# Antibody Fv design against a bacterial XRE-family transcriptional regulator

Target, an XRE-family DNA-binding regulator: MAVSYNKLWKLLIDRNMNKTQLCEKAKISTNAMARLGRNEDVRVEVLTKICVELGCTMDEIMEIIPNQ

Starting Fv: VH: EVQLQQSGPELVKPGASVKMSCKASGYSLFKSVLHWVKQKPGQGLEWIGYILIFIDQAKYNEKFKGKATLTSDKSSSTAYMELSSLTSEDSAVYYCARGSYMQYWGQGTLVTVSA VL: DIVMTQSPATLSVTPGDRVSLSCRASQSIGNSLHWYRQKSHESPRLLIKYATKLESGIPSRFSGSGSGSDFTLSINSVEPEDVGVYYCQNQYDTPWTFGSGTKLEIK

Co-folded model of the target and the binder:
Amino acid sequence: MAVSYNKLWKLLIDRNMNKTQLCEKAKISTNAMARLGRNEDVRVEVLTKICVELGCTMDEIMEIIPNQ
Amino acid sequence: EVQLQQSGPELVKPGASVKMSCKASGYSLFKSVLHWVKQKPGQGLEWIGYILIFIDQAKYNEKFKGKATLTSDKSSSTAYMELSSLTSEDSAVYYCARGSYMQYWGQGTLVTVSA
Amino acid sequence: DIVMTQSPATLSVTPGDRVSLSCRASQSIGNSLHWYRQKSHESPRLLIKYATKLESGIPSRFSGSGSGSDFTLSINSVEPEDVGVYYCQNQYDTPWTFGSGTKLEIK
């Protein structure tokens, strides 16, 4: 199983928001943002903070890539 | 076809509170963003806030803080809005809408505040 | 709060006309703009998301354009069923405000 956050980056473009602004608004660390950028695991709390700030669901910011 | 079903009309007195519900028929709202919107008769739309049911967290239009309280019941996948300290200015239709950009709307709940 | 200004307030047209409805934000909101139509005695319906993206099931005569602070909803050839009030909404920053609406009527 692998994770992808490509949906999040597309959503930020639609919202005219950069990663720095998201960190500030959602109160997530730059280290957590860097992990998101590398498609690495983050605490679920990081994802829920983003969802609350953007008014969206987990399915709209991430997806699980099955091993093929 | 999934539809949002809102609770029926309410006739209430000034100073009272009212609690209305929003539920999807045959569909769980657990993974949904649920918005609430006010529309006074003959007037436009006013965004109240949203609730993320899966984490039971809400975000409000500051204008409605203290007036509206958004809650949910995860087990029944039902969202609620309570309006407190009602005045005639609260007489309106209140809609729930599902999705991040409000793709699906309920039929509305009419609230009439009358002395 | 971001103010969404719609014009005209009312637009009376003949079927087949091309129409344009204006929405202006009080600050730049990028593409974070949605359009809804509300027919009489009905709930609003999403038409256009993120300024230009047509929602599934909406006729292709509807289109959206603009970015930043100036946005337009266009109907290429108005049909009688298009009567209603059209609202724009910002989704850039909370509160996610709506415009005051444009009422589209058939002459």

The site comprised two patches on the target: Asp14, Arg15 and Asn16, where a helix ran into a loop, and the helices and loop from Thr48 to Glu60. The light chain covered the first and reached Lys25 and Leu54, while the heavy chain covered most of the second, chiefly through CDR-H2.

Binder residues carry H: or L: and are numbered sequentially along each chain; target residues have no prefix. All structures were predicted, and the binding outcomes came from scoring their interfaces, not from measurement.

## L:S32A+L:Y92S

Predicted binding improved, and this mutant became the working design. In CDR-L1, L:Ala32 packed against Arg15 and replaced the serine's hydrogen bond to the Asp14 backbone with one between main chains. In CDR-L3, L:Ser92 traded tyrosine packing on Asn16 for a hydrogen bond to the Arg15 backbone. Smaller side chains may have let the loops settle closer, though neither mutation was tested alone.

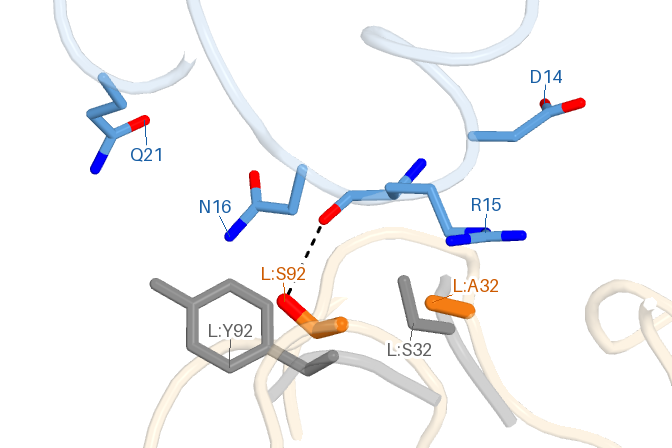
L:S32A+L:Y92S beside Asp14, Arg15 and Asn16, with old side chains gray, new ones orange and target residues blue. Only one of the repeated predictions is pictured each time, with dashes for its possible hydrogen bonds; only those that persist from model to model count as bonds in the text.

## H:S100Y+L:Y50A+L:S92E

This mutant was inferior by the score. In CDR-H3, H:Ser100 had hydrogen-bonded to Glu60 and the Gly55 backbone; tyrosine instead lay against Leu11 and Cys56 and bonded to Arg15. In CDR-L2, L:Ala50 lost the tyrosine's Asp14 packing and Arg15 hydrogen bond, while L:Glu92 reached Arg15 through its own backbone. The new contacts apparently did not repay the losses.

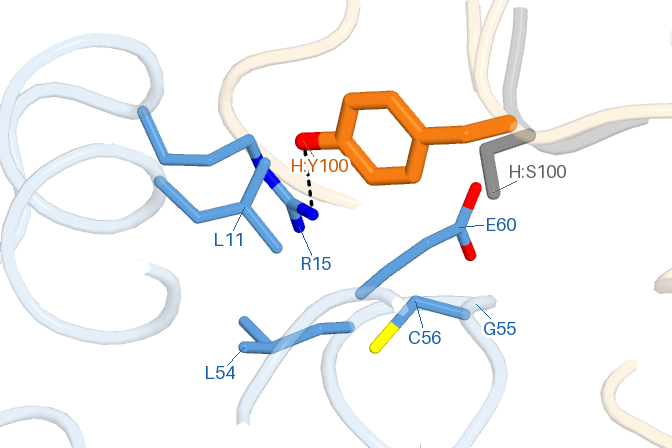
H:S100Y among Leu11, Arg15, Gly55, Cys56 and Glu60.

## H:L52E+H:F54T+L:Y50K

These mutations were predicted to diminish binding. In CDR-H2, H:Leu52 had covered Cys51 and Val52, and H:Phe54 had covered Cys51 and Met58. Glutamate only grazed that surface, and threonine made no lasting contact. Polar groups probably suited the nonpolar patch poorly, and a salt bridge from L:Lys50 to Asp14 came at the cost of the hydrogen bond to Arg15.

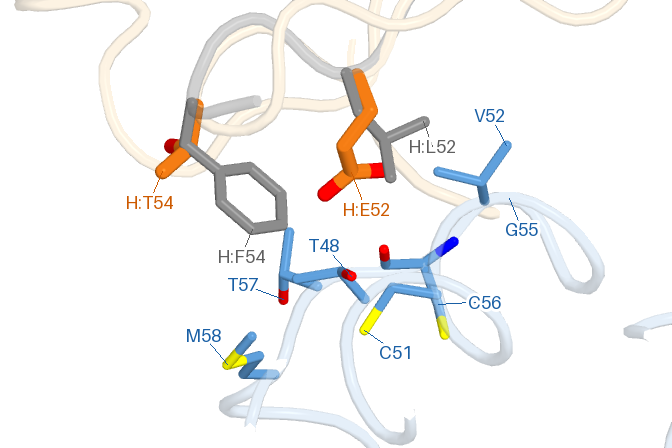
H:L52E+H:F54T near Cys51, Val52 and Met58.

## L:Q91H+L:S92Y

Predicted binding was reduced by this CDR-L3 pair. L:His91 kept the glutamine's packing on Arg15 and added a hydrogen bond. However, the restored L:Tyr92 returned to Asn16, giving up the bond to the Arg15 backbone, and L:Ala32 lost its bond to Asp14. Those backbone contacts may have mattered more than the gain.

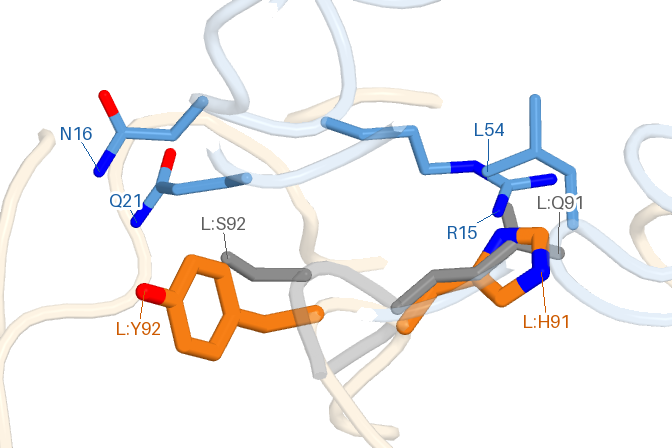
L:Q91H+L:S92Y with Arg15, Asn16 and Leu54.

## H:F54G+L:S92P

The score placed this mutant below the working design. Glycine removed the ring that had rested on Cys51 and Met58. L:Pro92 lay against Arg15 but, lacking a hydroxyl, could not keep the serine's hydrogen bond. L:Asp93 also came close to the similarly charged Glu53.

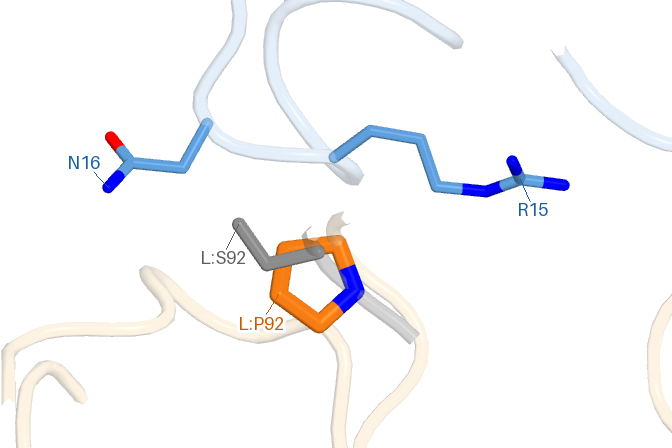
L:S92P next to Arg15 and Asn16.

## H:K31S+L:A32K

Predicted binding was greatly reduced, and the complex could not be modelled reliably. H:Lys31 in CDR-H1 had only brushed Thr57, whereas L:Ala32 had sat directly against Arg15. A long, positive lysine beside that arginine seemed the likelier cause.

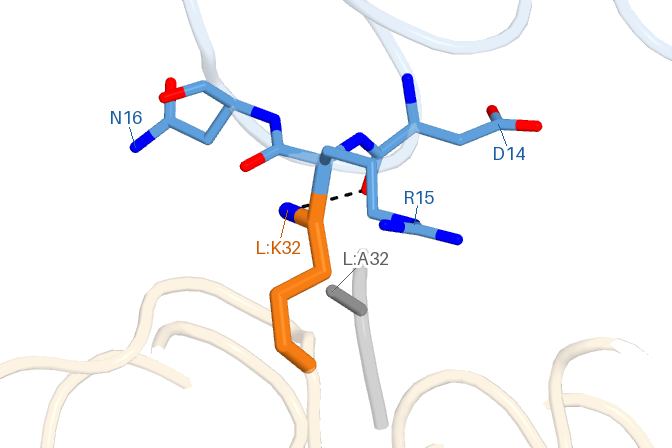
L:A32K with Asp14, Arg15 and Asn16.

## L:S28Y+L:G30F

Adding these aromatics to CDR-L1 was predicted to diminish binding. L:Tyr28 kept its main-chain bond to Asn16 and added packing there. L:Phe30 covered Ile13 and Asn16, where glycine had made little contact. These added contacts did not explain the decline.

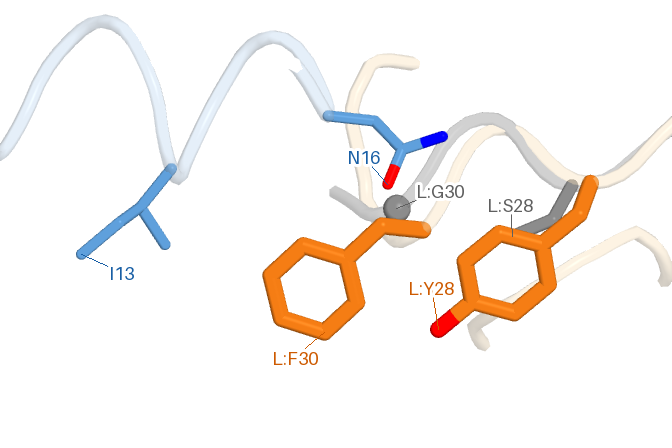
L:S28Y+L:G30F near Ile13 and Asn16.

## H:Y50N+H:S100N

The double asparagine mutant was inferior by the score. H:Tyr50 in CDR-H2 had packed on Val52 and Gly55 and hydrogen-bonded to the backbone of both and of Glu53; asparagine appeared too short to do the same. H:Asn100 bonded to Arg15 but gave up the serine's bonds to Gly55 and Glu60.

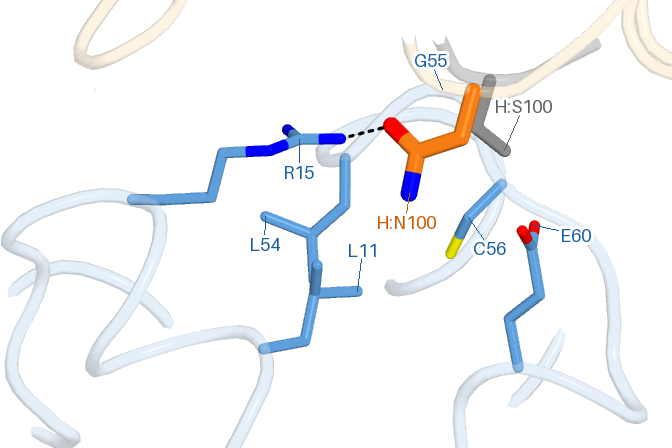
H:S100N with Arg15, Gly55 and Glu60.

## H:S32I+H:F54L+L:A32G

Predicted binding was essentially unchanged, and the mutations were not kept. H:Ile32 in CDR-H1 stayed as marginal to Thr57 as serine had been. L:Gly32 retained the main-chain bond to Asp14 without the Arg15 packing. H:Leu54 lost contact with Cys51 and Met58, suggesting that the phenylalanine's packing was dispensable here.

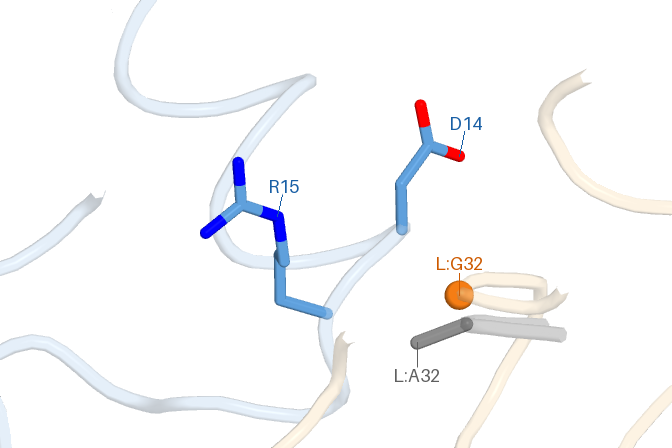
L:A32G beside Asp14 and Arg15.

## L:N31K+L:W96Y

This pair was predicted to boost binding and was carried forward. In CDR-L3, L:Trp96 had rested on Leu54, whereas tyrosine offered Arg15 a hydrogen bond. L:Lys31 in CDR-L1 only skimmed Asp14, like the asparagine before it. The new bond was therefore the more plausible source of the gain, which came despite L:Asp93 approaching Glu53.

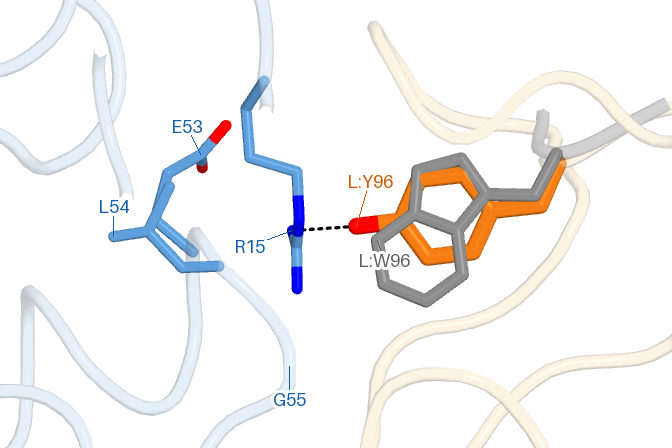
L:W96Y with Arg15, Glu53 and Leu54.

## H:I53P+H:Q57A+L:Q91F

Superior by the score, this mutant became the working design. L:Phe91 packed on Arg15 as glutamine had, perhaps adding a cation–π attraction. In CDR-H2, H:Pro53 remained off the target and H:Ala57 surrendered most of the Val52 contact. Nearby, H:Leu52 gained Gly55 and H:Phe54 lost Met58, so a reshaped loop may also have contributed.

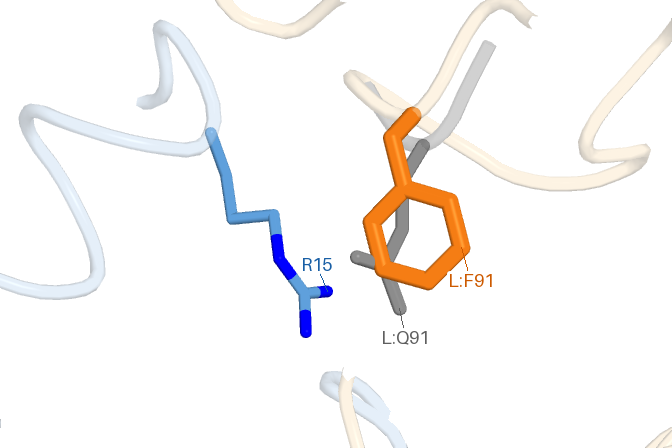
L:Q91F beside Arg15.

## L:I29F+L:G30T

Predicted binding fell sharply. L:Phe29, like isoleucine, scarcely met Asn16, while L:Thr30 added Asn16 packing and hydrogen bonds to the Ile13 and Asp14 backbone. H:Leu52 lost Gly55, but the contacts did not account for so large a drop. CDR-L1 may have needed glycine's flexibility or lacked room for the ring.

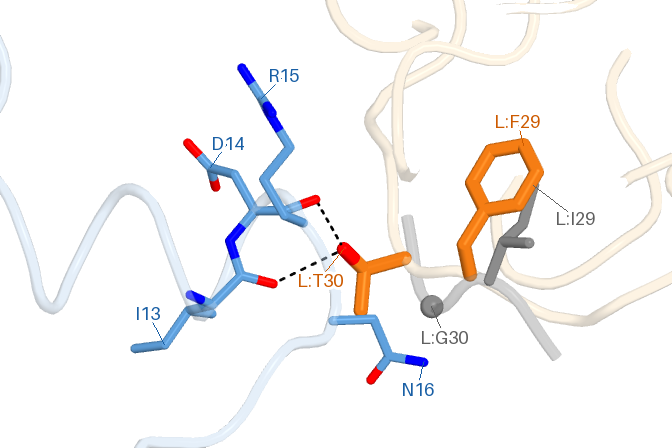
L:I29F+L:G30T near Ile13, Asp14 and Asn16.

## L:K53R+L:D93T

The score stayed about level, and the working design was retained. In CDR-L2, L:Arg53 formed a salt bridge with Asp14, which the lysine by then hardly reached. In CDR-L3, L:Thr93 removed both a salt bridge to Lys25 and a likely repulsion from Glu53, effects that may have cancelled.

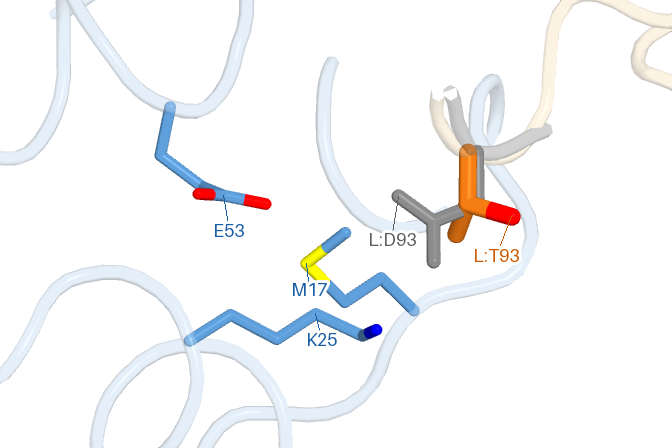
L:D93T with Met17, Lys25 and Glu53.

## H:Q103E+L:D93T

Predicted binding was again unchanged, and neither mutation was adopted. Neither H:Gln103 nor H:Glu103 in CDR-H3 engaged the target steadily. L:Thr93 made the same trade as before, supporting the view that the aspartate's charge brought little net benefit.

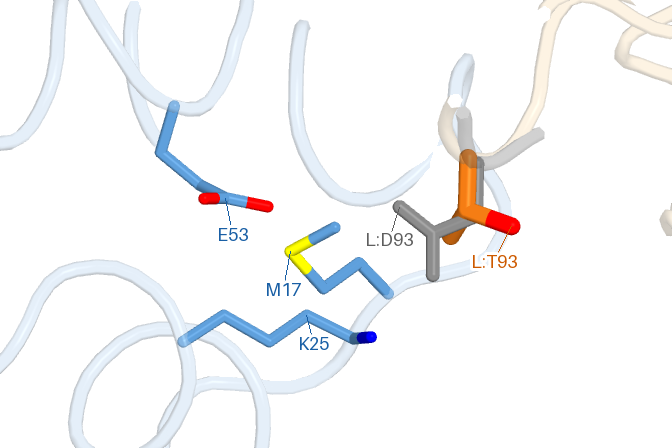
L:D93T near Met17, Lys25 and Glu53.

## L:L33V+L:K53R

This mutant scored on a par with the working design and was not kept. L:Val33 in CDR-L1 stayed off the target, as leucine had. L:Arg53 again bridged to Asp14 and L:Tyr50 gained packing on Arg15, without evident benefit.

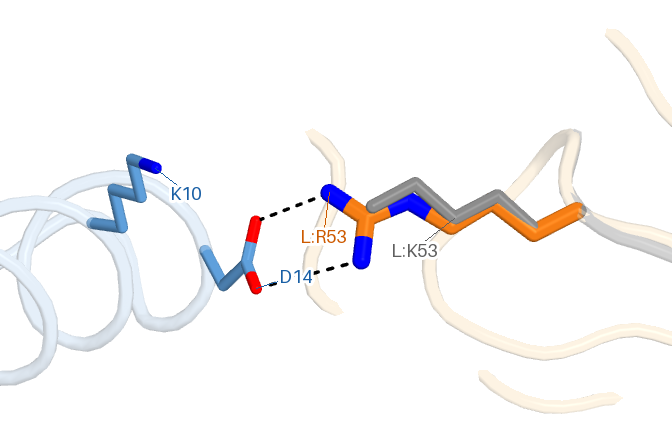
L:K53R with Lys10 and Asp14.

## L:A32Q+L:F91W

Enlarging both residues was predicted to diminish binding severely. L:Gln32 added contacts with Asp14, but L:Trp91 lost most of the phenylalanine's packing on Arg15, and L:Tyr50 lost its Asp14 packing and Arg15 hydrogen bond. The extra bulk probably disrupted the fit around the arginine.

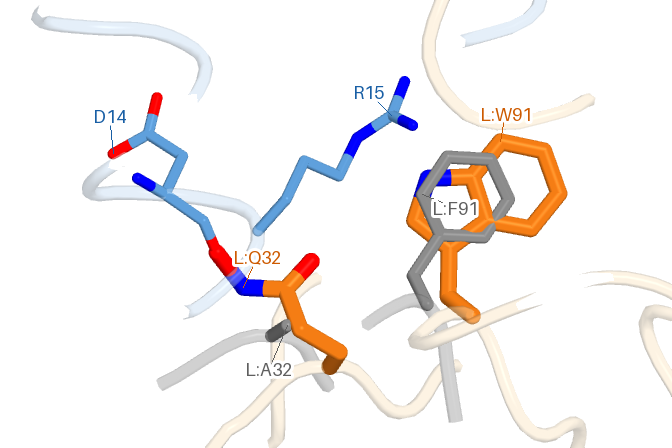
L:A32Q+L:F91W beside Asp14 and Arg15.

## L:G30P+L:F91L

This mutant was far inferior by the score. L:Pro30 gained packing on Asn16, but L:Leu91 hardly reached Arg15, and L:Tyr50 no longer bonded to it. Loss of the aromatic face, a stiffened CDR-L1, or both could have been responsible.

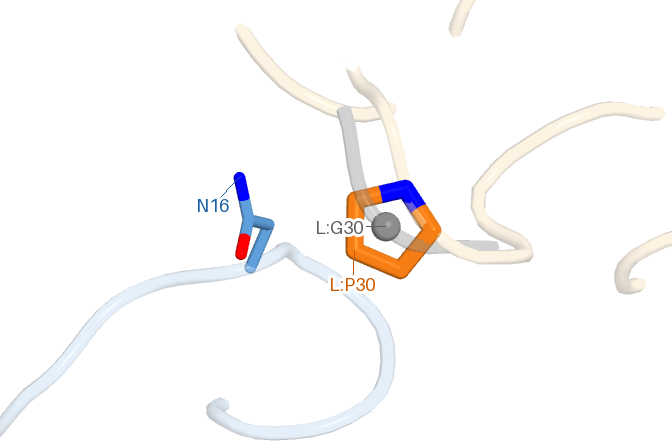
L:G30P next to Asn16.

## L:A32K+L:F91E

Predicted binding was greatly reduced, and no trustworthy pose emerged. Both L:Ala32 and L:Phe91 had packed against Arg15. Although glutamate can pair with arginine, this mutant fared like the earlier one carrying L:Lys32, consistent with crowding or repulsion at that position.

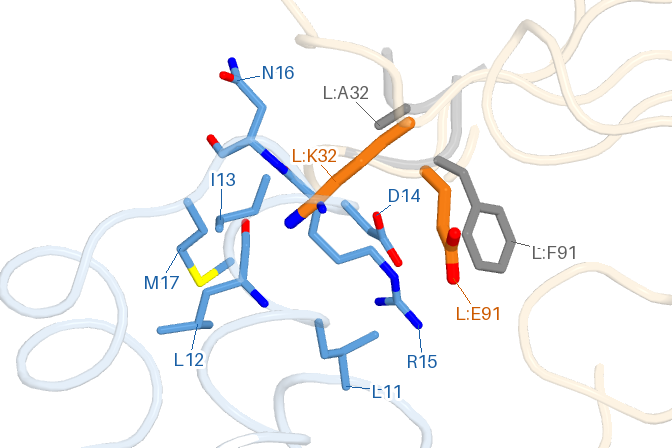
L:A32K+L:F91E laid onto the earlier design's pose, near Asp14, Arg15 and Asn16.

## The final design

The best design carried H:I53P+H:Q57A+L:N31K+L:S32A+L:Q91F+L:Y92S+L:W96Y. Its predicted binding was greatly improved over the start, and its interface was modelled with confidence.

Final Fv: VH: EVQLQQSGPELVKPGASVKMSCKASGYSLFKSVLHWVKQKPGQGLEWIGYILPFIDAAKYNEKFKGKATLTSDKSSSTAYMELSSLTSEDSAVYYCARGSYMQYWGQGTLVTVSA VL: DIVMTQSPATLSVTPGDRVSLSCRASQSIGKALHWYRQKSHESPRLLIKYATKLESGIPSRFSGSGSGSDFTLSINSVEPEDVGVYYCQNFSDTPYTFGSGTKLEIK

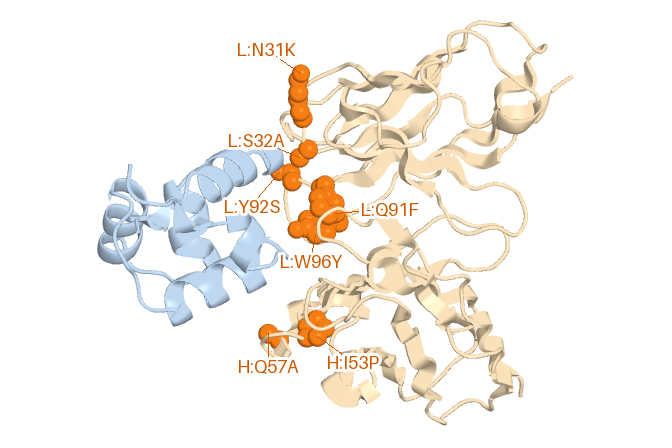
The final complex, with the target pale blue, the binder pale orange and side chains that differ from the start as orange spheres.

## What this target wants from a binder

The predictions favored surrounding Arg15 with aromatic and small residues: L:Phe91 and L:Ala32 for packing, L:Tyr50 and L:Tyr96 for hydrogen bonds, and L:Ser92 to reach its backbone. On the other patch, they favored H:Tyr50 along the backbone of Val52, Glu53 and Gly55, nonpolar H:Leu52 over Cys51 and Val52, and small, polar H:Ser100 at Glu60. Packing by H:Val33 and H:Ile55 and the salt bridge from H:Lys59 to Glu53 were also present, but these residues were never varied.

Because mutations always came in groups, single-position preferences remained inferences. L:K53R, L:D93T and H:F54L appeared tolerated. The predictions disfavored mutants with long side chains in place of L:Ala32, a charge in place of H:Leu52, or replacements for L:Gly30, L:Phe91, L:Ser92, H:Ser100 or either chain's Tyr50. Extra contacts around Ile13 and Asn16 brought no predicted gain.